Designing a minibinder for an Alistipes ABC transporter C-terminal domain-containing protein

Our target was an ABC transporter C-terminal domain-containing protein from Alistipes, and the sequence we used may represent just one domain of it.

Target sequence: MKESEERAAGSRENKKIQEKQMPKQSSAPSGKRKRTYQENREMERLEQEIPQLEQEKAELERLLGSGSLSVGELTAKSVRIGEVIALIDEKSMRWLELSEIAG

Starting binder, a minibinder of 66 residues: MEELAEAIRKIEKIFSKRFYTWIEKMEKKGHLNKDKVQKKYEEYQKIFDMIAKALEKKMEKEEEEE

Modelled complex:
């Protein structure tokens, strides 16, 4: 059944493969550092702020598409959603920079 | 009618400025590529189209009411 396989196999190829499986840590770029406490705190703040801005963006999209806003309201909310998109981009970019630091 | 066209042009300018500002920032940081540019353009374009449709629909309602 299963026992015949383990006895016979084992003497020829397996040693070559183990020696080639070196850890890859030495191939990583030197200079990777850990995030500071302040950087971790900033990352935590971004993780809270970004979803809040995404929620505001979604509400603005709903209002803008509703057909119930005045021309003035449409203009004002268009300005605001542009601001919200820019904030999300800026904060998401910062979050990615921090996430690339080993933490 | 002129109010609608003026509002659309103002909003288009605002979004265009935001988009190119984003391009400058991404280029400066070395994160710019064609796929990201296309996705960001589509994001602004989708919202702009939604706003333009809402403005046009508002004017159509006024005509239908008499």
């Amino acid at each position: 059944m299963k026992e015949s396989e383990e006895r016979a196999a084992g003497s020829r190829e397996n040693k070559k493969i183990q020696e080639k499986q070196m850890p890859k840590q030495s191939s990583a770029p030197s200079g990777k550092r850990k995030r500071t406490y302040q950087e971790n705190r900033e990352m935590e703040r971004l993780e809270q702020e970004i979803p809040q801005l995404e929620q505001e963006k979604a509400e603005l999209e709903r209002l803008l598409g509703s057909g119930s806003l005045s021309v003035g309201e449409l203009t004002a909310k268009s300005v605001r959603i542009g601001e919200v998109i820019a904030l999300i981009d800026e904060k998401s970019m910062r979050w990615l920079e921090l996430s690339e630091i080993a933490g | 009618m002129e109010e609608l066209a003026e509002a659309i042009r103002k909003i288009e300018k605002i979004f265009s400025k935001r988009f190119y500002t984003w391009i400058e920032k991404m280029e400066k940081k070395g994160h710019l590529n064609k796929d990201k540019v296309q996705k960001k353009y589509e994001e602004y374009q989708k919202i702009f189209d939604m706003i333009a449709k809402a403005l046009e629909k508002k004017m159509e309602k006024e005509e239908e009411e008499e």

The site ran along two helical stretches of the target and the loop between them. Hydrophobic residues such as Leu64, Val71, Leu74, Ile81, Ile85 and Met93 lay among charged ones such as Lys57, Asp89, Glu90 and Glu97. The binder faced it with two helices of its own.

Every structure and binding verdict here came from computation, with nothing measured. Each variant made replacements in the best binder so far, the working design, and was compared with it.

1. We began with isoleucine 14 to methionine, glutamate 43 to tyrosine and isoleucine 51 to threonine. The isoleucines had rested on the target's Val79 and Leu64, while the glutamate had lain on Ile85, near Asp89, and formed a salt bridge with Lys57. The short version: likely worse binding. The methionine added the target's Ser78 and the tyrosine hydrogen-bonded to Glu61, but the salt bridge was gone and the threonine only grazed Leu64. Either loss could have outweighed the gains.

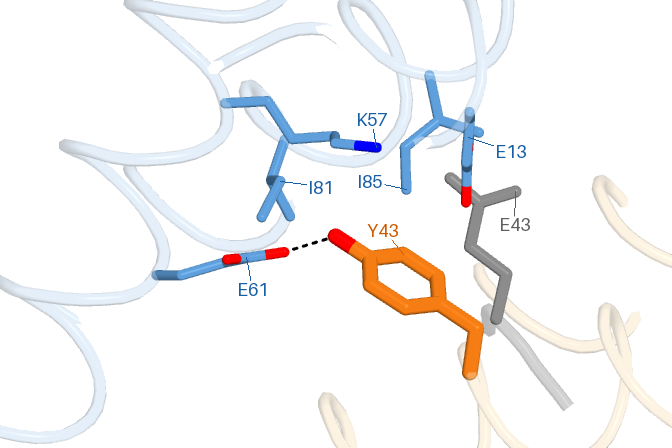
Glutamate 43 to tyrosine near the target's Lys57, Glu61 and Ile85, with the old side chain gray, the new one orange and target residues blue. Throughout, dashed lines are the polar contacts of just the one model drawn; only those that persist from model to model count as bonds in the text.

2. Next came arginine 18 to serine, isoleucine 51 to valine and alanine 54 to tyrosine. The arginine had covered the target's Gly82 and Glu83, the isoleucine had met Leu64, and the alanine had just brushed it. With these installed, the binder was predicted to be far inferior. The valine kept its contact and the tyrosine reached the target's loop at Gly67 and Leu69, but the serine scarcely met Gly82. Lost coverage there, or added bulk at position 54, may have been responsible.

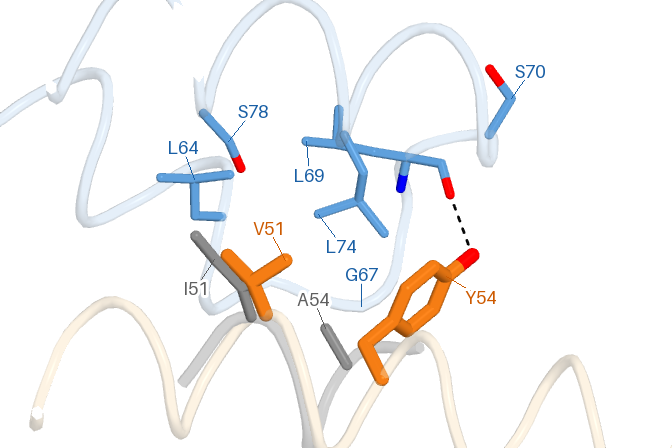
Alanine 54 to tyrosine and isoleucine 51 to valine, with the target's Leu64, Gly67, Leu69 and Leu74.

3. On the first helix we tried isoleucine 14 to phenylalanine, phenylalanine 15 to asparagine and arginine 18 to methionine. Together the originals had spanned the target's Ser78, Val79, Ile81, Gly82 and Glu83. The model expected binding to fall sharply. It found no reliable placement for the binder, so there were no contacts to inspect. Putting a small polar group opposite the target's Ile81 was one plausible cause.

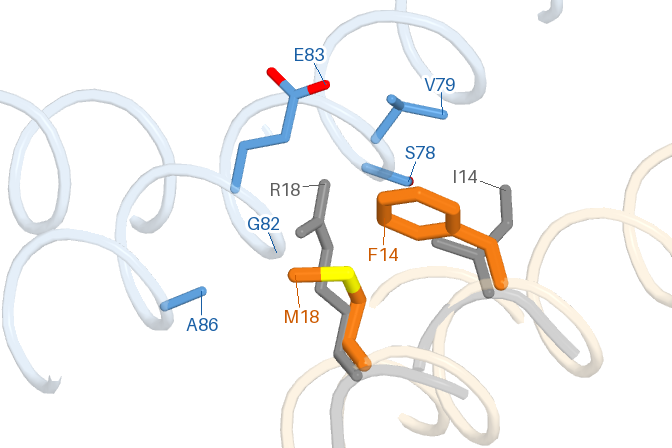
Arginine 18 to methionine and isoleucine 14 to phenylalanine, with the target's Val79, Gly82 and Glu83.

4. The second helix received lysine 40 to valine, tyrosine 44 to alanine and leucine 55 to alanine. The lysine had paired with the target's Asp89, the tyrosine had covered Ile85, and the leucine had met Val71 and Leu74. This combination greatly weakened predicted binding. The binder's position became uncertain, perhaps because a salt bridge and two hydrophobic supports disappeared together.

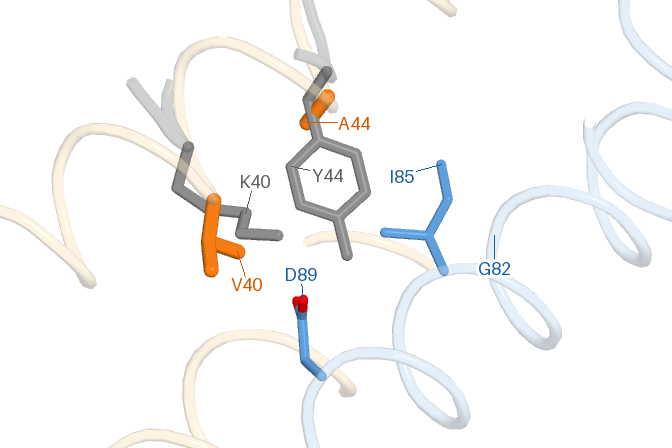
Lysine 40 to valine and tyrosine 44 to alanine, with the target's Ile85 and Asp89.

5. We then made one replacement, lysine 29 to methionine, where the first helix lay against the target's Met93. Assessed by the model, this binder fell far short of the working design. The methionine touched the target's Met93 and Glu97, but the binder shifted, and its Phe15 left Ser78 and Ile81. The local contacts did not explain that distant loss.

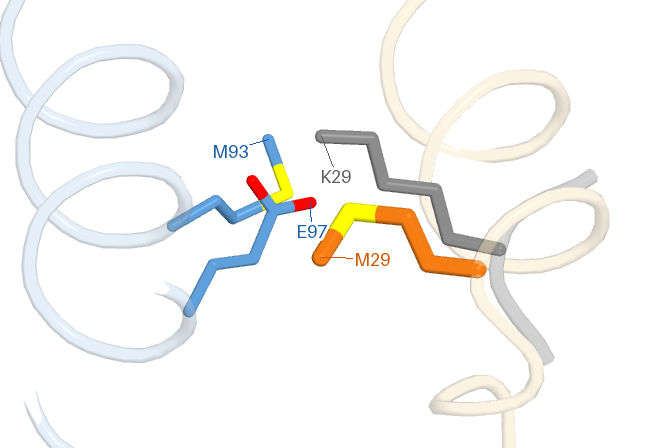
Lysine 29 to methionine, with the target's Met93 and Glu97.

6. This variant combined phenylalanine 15 to tyrosine, lysine 29 to leucine and lysine 40 to isoleucine. The old side chains had engaged the target's Ser78 and Ile81, Met93, and Asp89, respectively. In brief, binding was likely much worse. The tyrosine hydrogen-bonded to the target's Ser78 backbone but left Ile81, the leucine found no stable partner, and the isoleucine met Asp89 without a complementary charge. Any of these could have contributed.

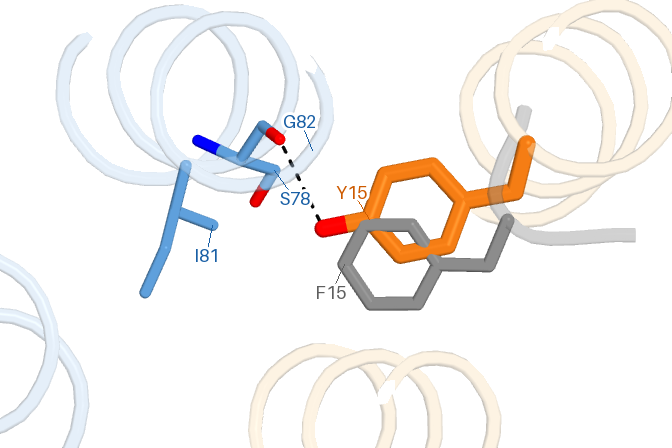
Phenylalanine 15 to tyrosine, with the target's Ser78, Ile81 and Gly82.

7. We tried isoleucine 14 to alanine, arginine 18 to phenylalanine and tryptophan 22 to phenylalanine, at positions touching the target's Val79, Gly82 and Glu83, and Asp89. With all three in place, the binder was predicted to be inferior. Each kept its partners, and the ring at 18 added the target's Ala86, yet the binder's Phe15 slipped off Ile81. That slip, or the loss of positive charge beside the target's Glu83, might have mattered.

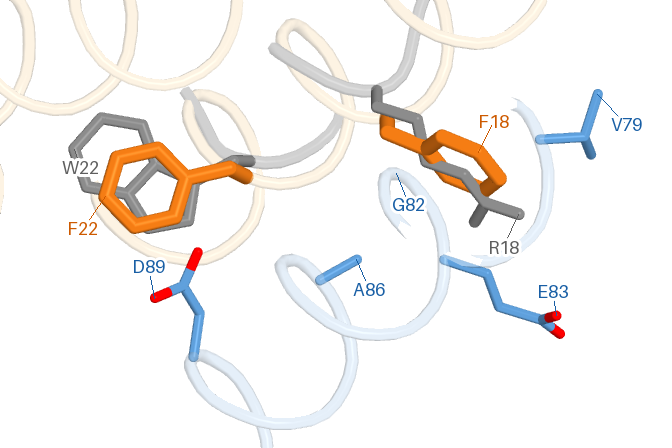
Arginine 18 to phenylalanine and tryptophan 22 to phenylalanine, with the target's Gly82, Glu83, Ala86 and Asp89.

8. Glutamate 43 to isoleucine changed the side chain that had lain on the target's Ile85 and paired with Lys57. The model expected binding to drop steeply. It could not place the binder with confidence. Since the tyrosine variant had also lost ground, the salt bridge probably mattered more than any repulsion from the target's nearby Asp89.

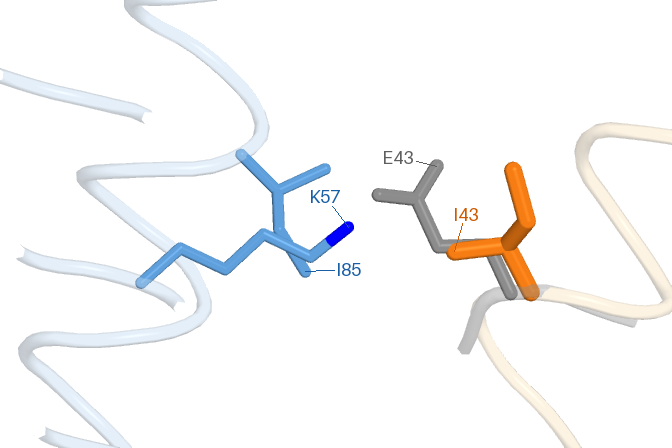
Glutamate 43 to isoleucine, with the target's Lys57 and Ile85.

9. Lysine 58 to phenylalanine came late in the second helix, where the lysine had hydrogen-bonded to the backbone of the target's Leu69. The replacement severely weakened modelled binding. The ring rested on the target's Val71 and made no hydrogen bond. A rigid aromatic group may have suited this loop edge, with its exposed backbone, poorly.

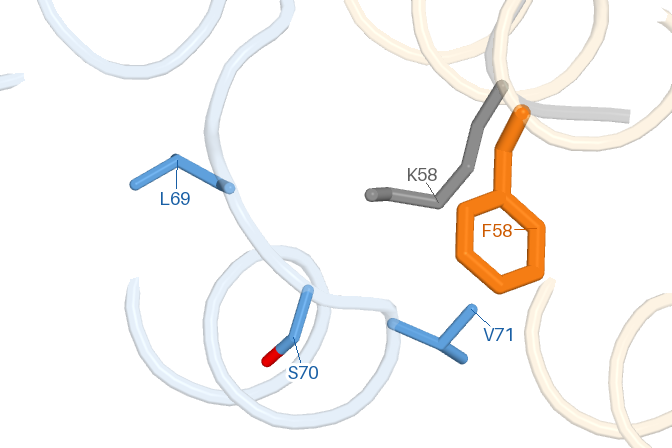
Lysine 58 to phenylalanine, with the target's Leu69, Ser70 and Val71.

10. Lysine 58 to glutamine altered the same partner of the target's Leu69 backbone. In the prediction, this binder outperformed the working design, and we carried it forward. The glutamine lay along the target's Leu69, Ser70 and Val71, while the binder's Arg18 gained Ala86. The original hydrogen bond was absent here too, so it appeared dispensable. A flexible, neutral, polar side chain may simply have fitted the loop better.

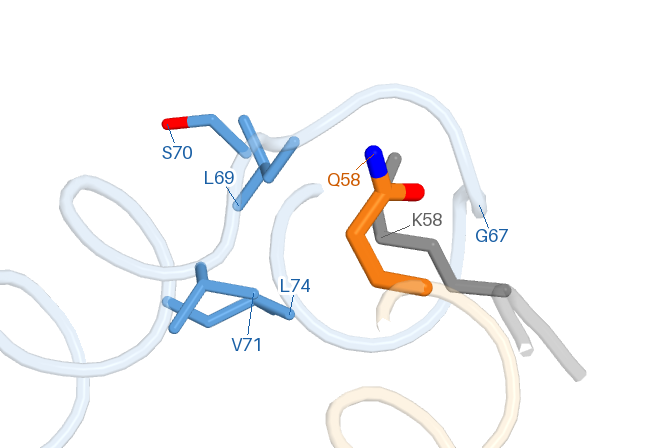
Lysine 58 to glutamine, with the target's Leu69, Ser70 and Val71.

11. Next were leucine 32 to alanine, alanine 54 to leucine and methionine 59 to valine. The leucine, in the binder's loop, had no lasting target contact; the alanine now touched the target's Leu74 and the methionine Val71. The verdict: likely far worse binding. Position 32 stayed out of contact, the new leucine met the target's Leu64, and the valine hardly reached Val71. The binder shifted, its Ile47 and Met50 losing contacts, which suggested that the second helix no longer seated well.

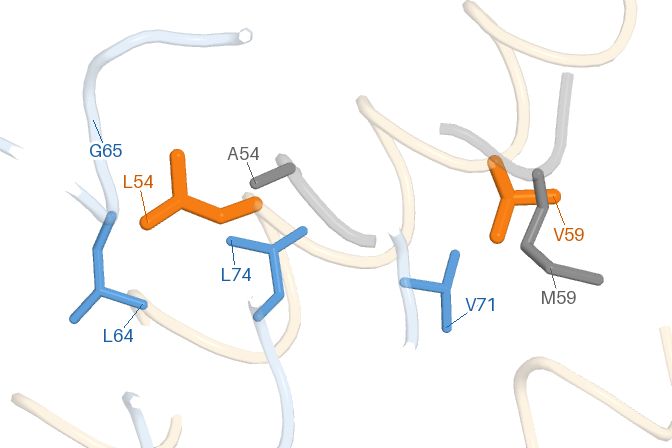
Alanine 54 to leucine and methionine 59 to valine, with the target's Leu64, Val71 and Leu74.

12. Arginine 18 to phenylalanine was now tried alone. In the working design, the arginine covered the target's Gly82, Glu83 and Ala86 and hydrogen-bonded to the Gly82 backbone. With the ring installed, the binder was predicted to be weaker. All three partners remained, but the hydrogen bond did not, suggesting that arginine's polar, charged end offered something that packing alone could not.

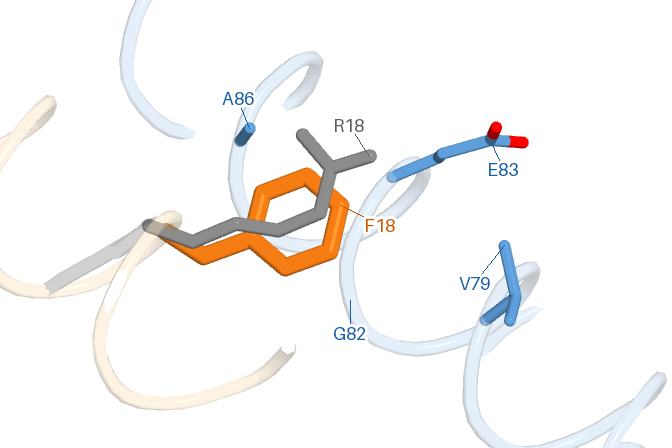
Arginine 18 to phenylalanine near the target's Gly82, Glu83 and Ala86, with the old binder overlaid on the new pose.

13. Lysine 29 to arginine changed a residue that now both lay on the target's Met93 and paired with Glu97. The model expected binding to hold about level, and we kept the lysine. The arginine preserved both interactions and added a salt bridge to the target's Glu90. Exposed salt bridges often pay little, because water competes for the charges, and that may have applied here.

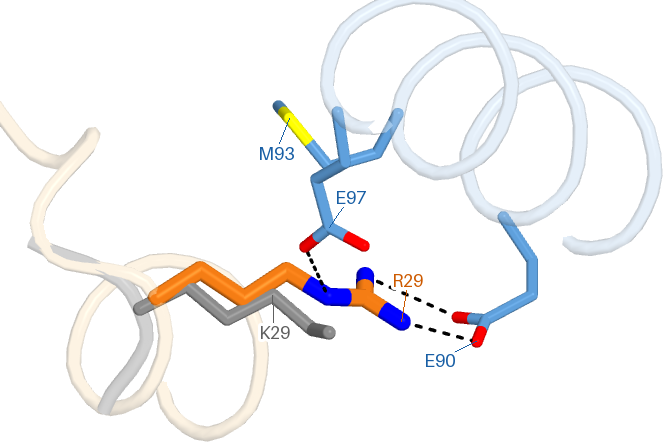
Lysine 29 to arginine near the target's Glu90, Met93 and Glu97, with the old binder superimposed on the new pose.

14. We then combined tryptophan 22 to phenylalanine, lysine 25 to methionine and lysine 29 to arginine. The tryptophan had rested on the target's Asp89, the first lysine had paired with Glu90, and the second had engaged Met93 and Glu97. The trio strengthened predicted binding, and all three entered the working design. Positions 22 and 29 kept their partners, the methionine lay across the target's Asp89 and Glu90, and the binder's His31 reached Met93. Closer packing may have repaid the lost salt bridge, though no single replacement could take the credit.

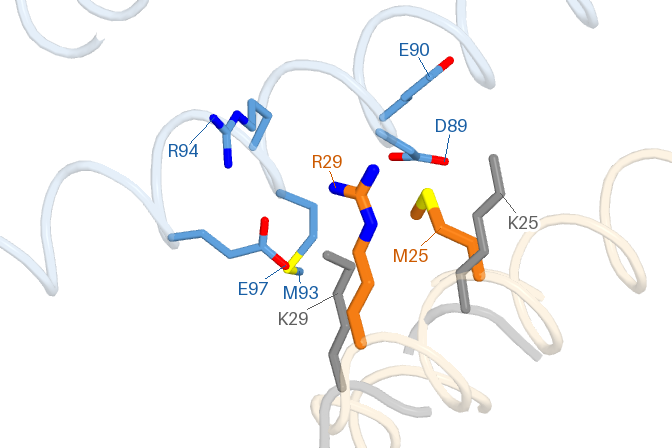
Lysine 29 to arginine and lysine 25 to methionine, with the target's Asp89, Glu90, Met93 and Glu97.

15. This variant carried phenylalanine 15 to serine, tyrosine 44 to isoleucine and methionine 59 to phenylalanine, whose predecessors had covered the target's Ile81, Ile85 and Val71. As modelled, it badly underperformed the working design. The new ring kept its contact, but neither smaller side chain held on to the target, and the binder moved. Uncovering the two central target isoleucines seemed the likeliest cause.

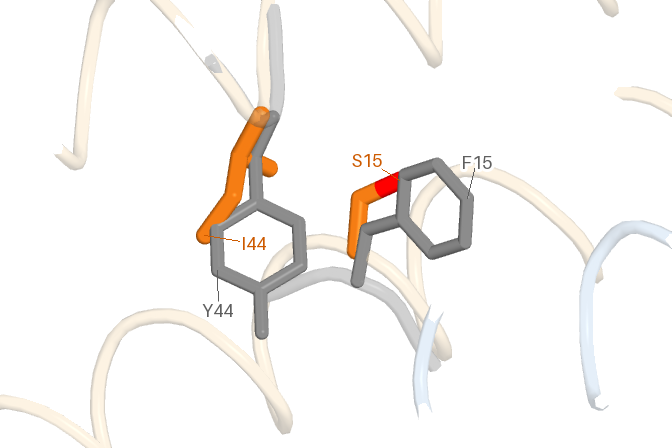
Tyrosine 44 to isoleucine and phenylalanine 15 to serine, with the old binder overlaid on the new pose and no target residue near enough to draw.

16. Alanine 54 to leucine, tested by itself, enlarged a side chain facing the target's Leu74. In short, binding was likely worse. The leucine kept that partner and the first helix gained contacts, but the binder's Met50 left the target's Gly65. As perhaps with tyrosine earlier, extra bulk here may have disturbed the neighboring packing.

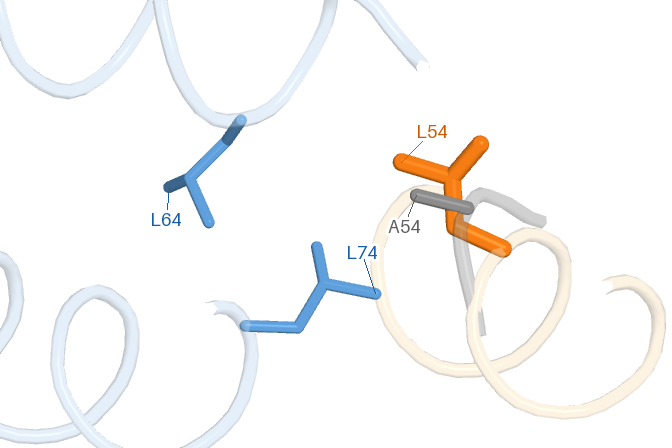
Alanine 54 to leucine, with the target's Leu64 and Leu74.

17. We tried arginine 29 to phenylalanine, isoleucine 47 to valine and glutamate 62 to arginine. The arginine had engaged the target's Met93 and Glu97, the isoleucine had met Ile81, and the glutamate had skimmed Val71. With these installed, the binder was predicted to be roughly equivalent, and none was kept. All three retained their partners, though the salt bridge vanished. The binder's Met25 and His31 gained contacts while its Gln58 and Met59 left the target's Val71, so gains and losses may have balanced.

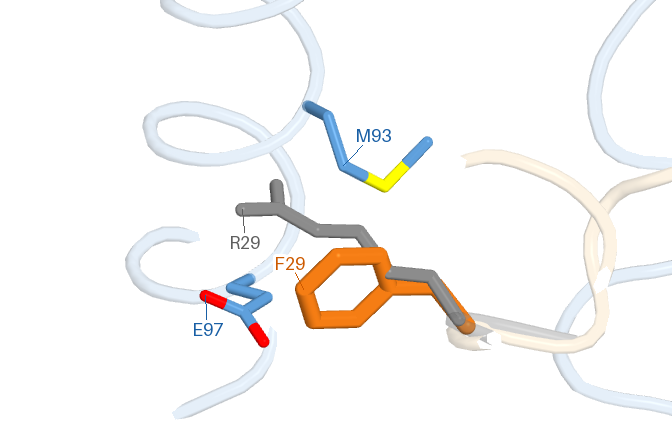
Arginine 29 to phenylalanine near the target's Met93 and Glu97, with the old binder superimposed on the new pose.

18. Isoleucine 14 to lysine changed a residue that by now only grazed the target's Val79. The model expected binding to stay about the same, so the isoleucine remained. The lysine made equally little contact, suggesting that this position lay at the rim, where water could accommodate a charge.

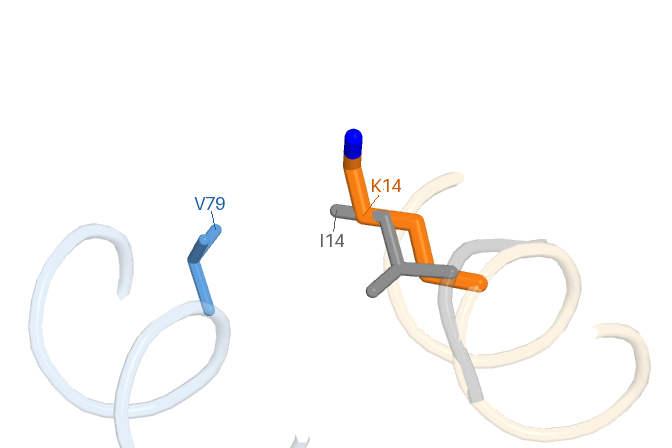
Isoleucine 14 to lysine, with the target's Val79.

The best design overall was variant 14, which carried tryptophan 22 to phenylalanine, lysine 25 to methionine, lysine 29 to arginine and lysine 58 to glutamine. Its interface was modelled with confidence, and its predicted binding was far better than that of the start.

Final sequence: MEELAEAIRKIEKIFSKRFYTFIEMMEKRGHLNKDKVQKKYEEYQKIFDMIAKALEKQMEKEEEEE

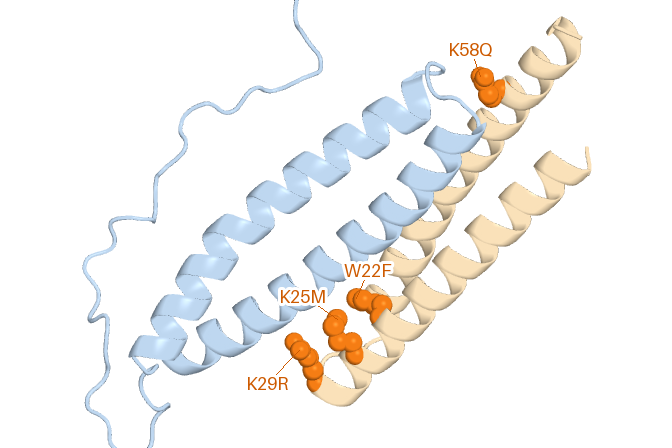
The whole final complex, with the target pale blue, the binder pale orange and the side chains that differ from the start as orange spheres.

So what did this target want? The predictions favored a long hydrophobic contact: the binder's Phe15, Ile47 and Tyr44 over the target's Ile81 and Ile85, and its Met50, Ile51, Leu55 and Met59 along Leu64, Val71 and Leu74. Variants that shrank the aromatics at 15 or 44 fared very poorly, though always alongside other replacements. Among the polar contacts, they favored the binder's Glu43 opposite the target's Lys57, Arg18 over Gly82 and Glu83, Gln58 along the loop and, less certainly, Lys40 opposite Asp89.

Around the target's Asp89 to Glu97, the binder's Phe22, Met25 and Arg29 were favored as a set. Position 29 accepted lysine or arginine, and phenylalanine in one combination, while position 14 tolerated a charge. The predictions argued against methionine at 29, phenylalanine at 18 or 58, giving up the acid at 43, and anything bulky in place of the binder's Ala54.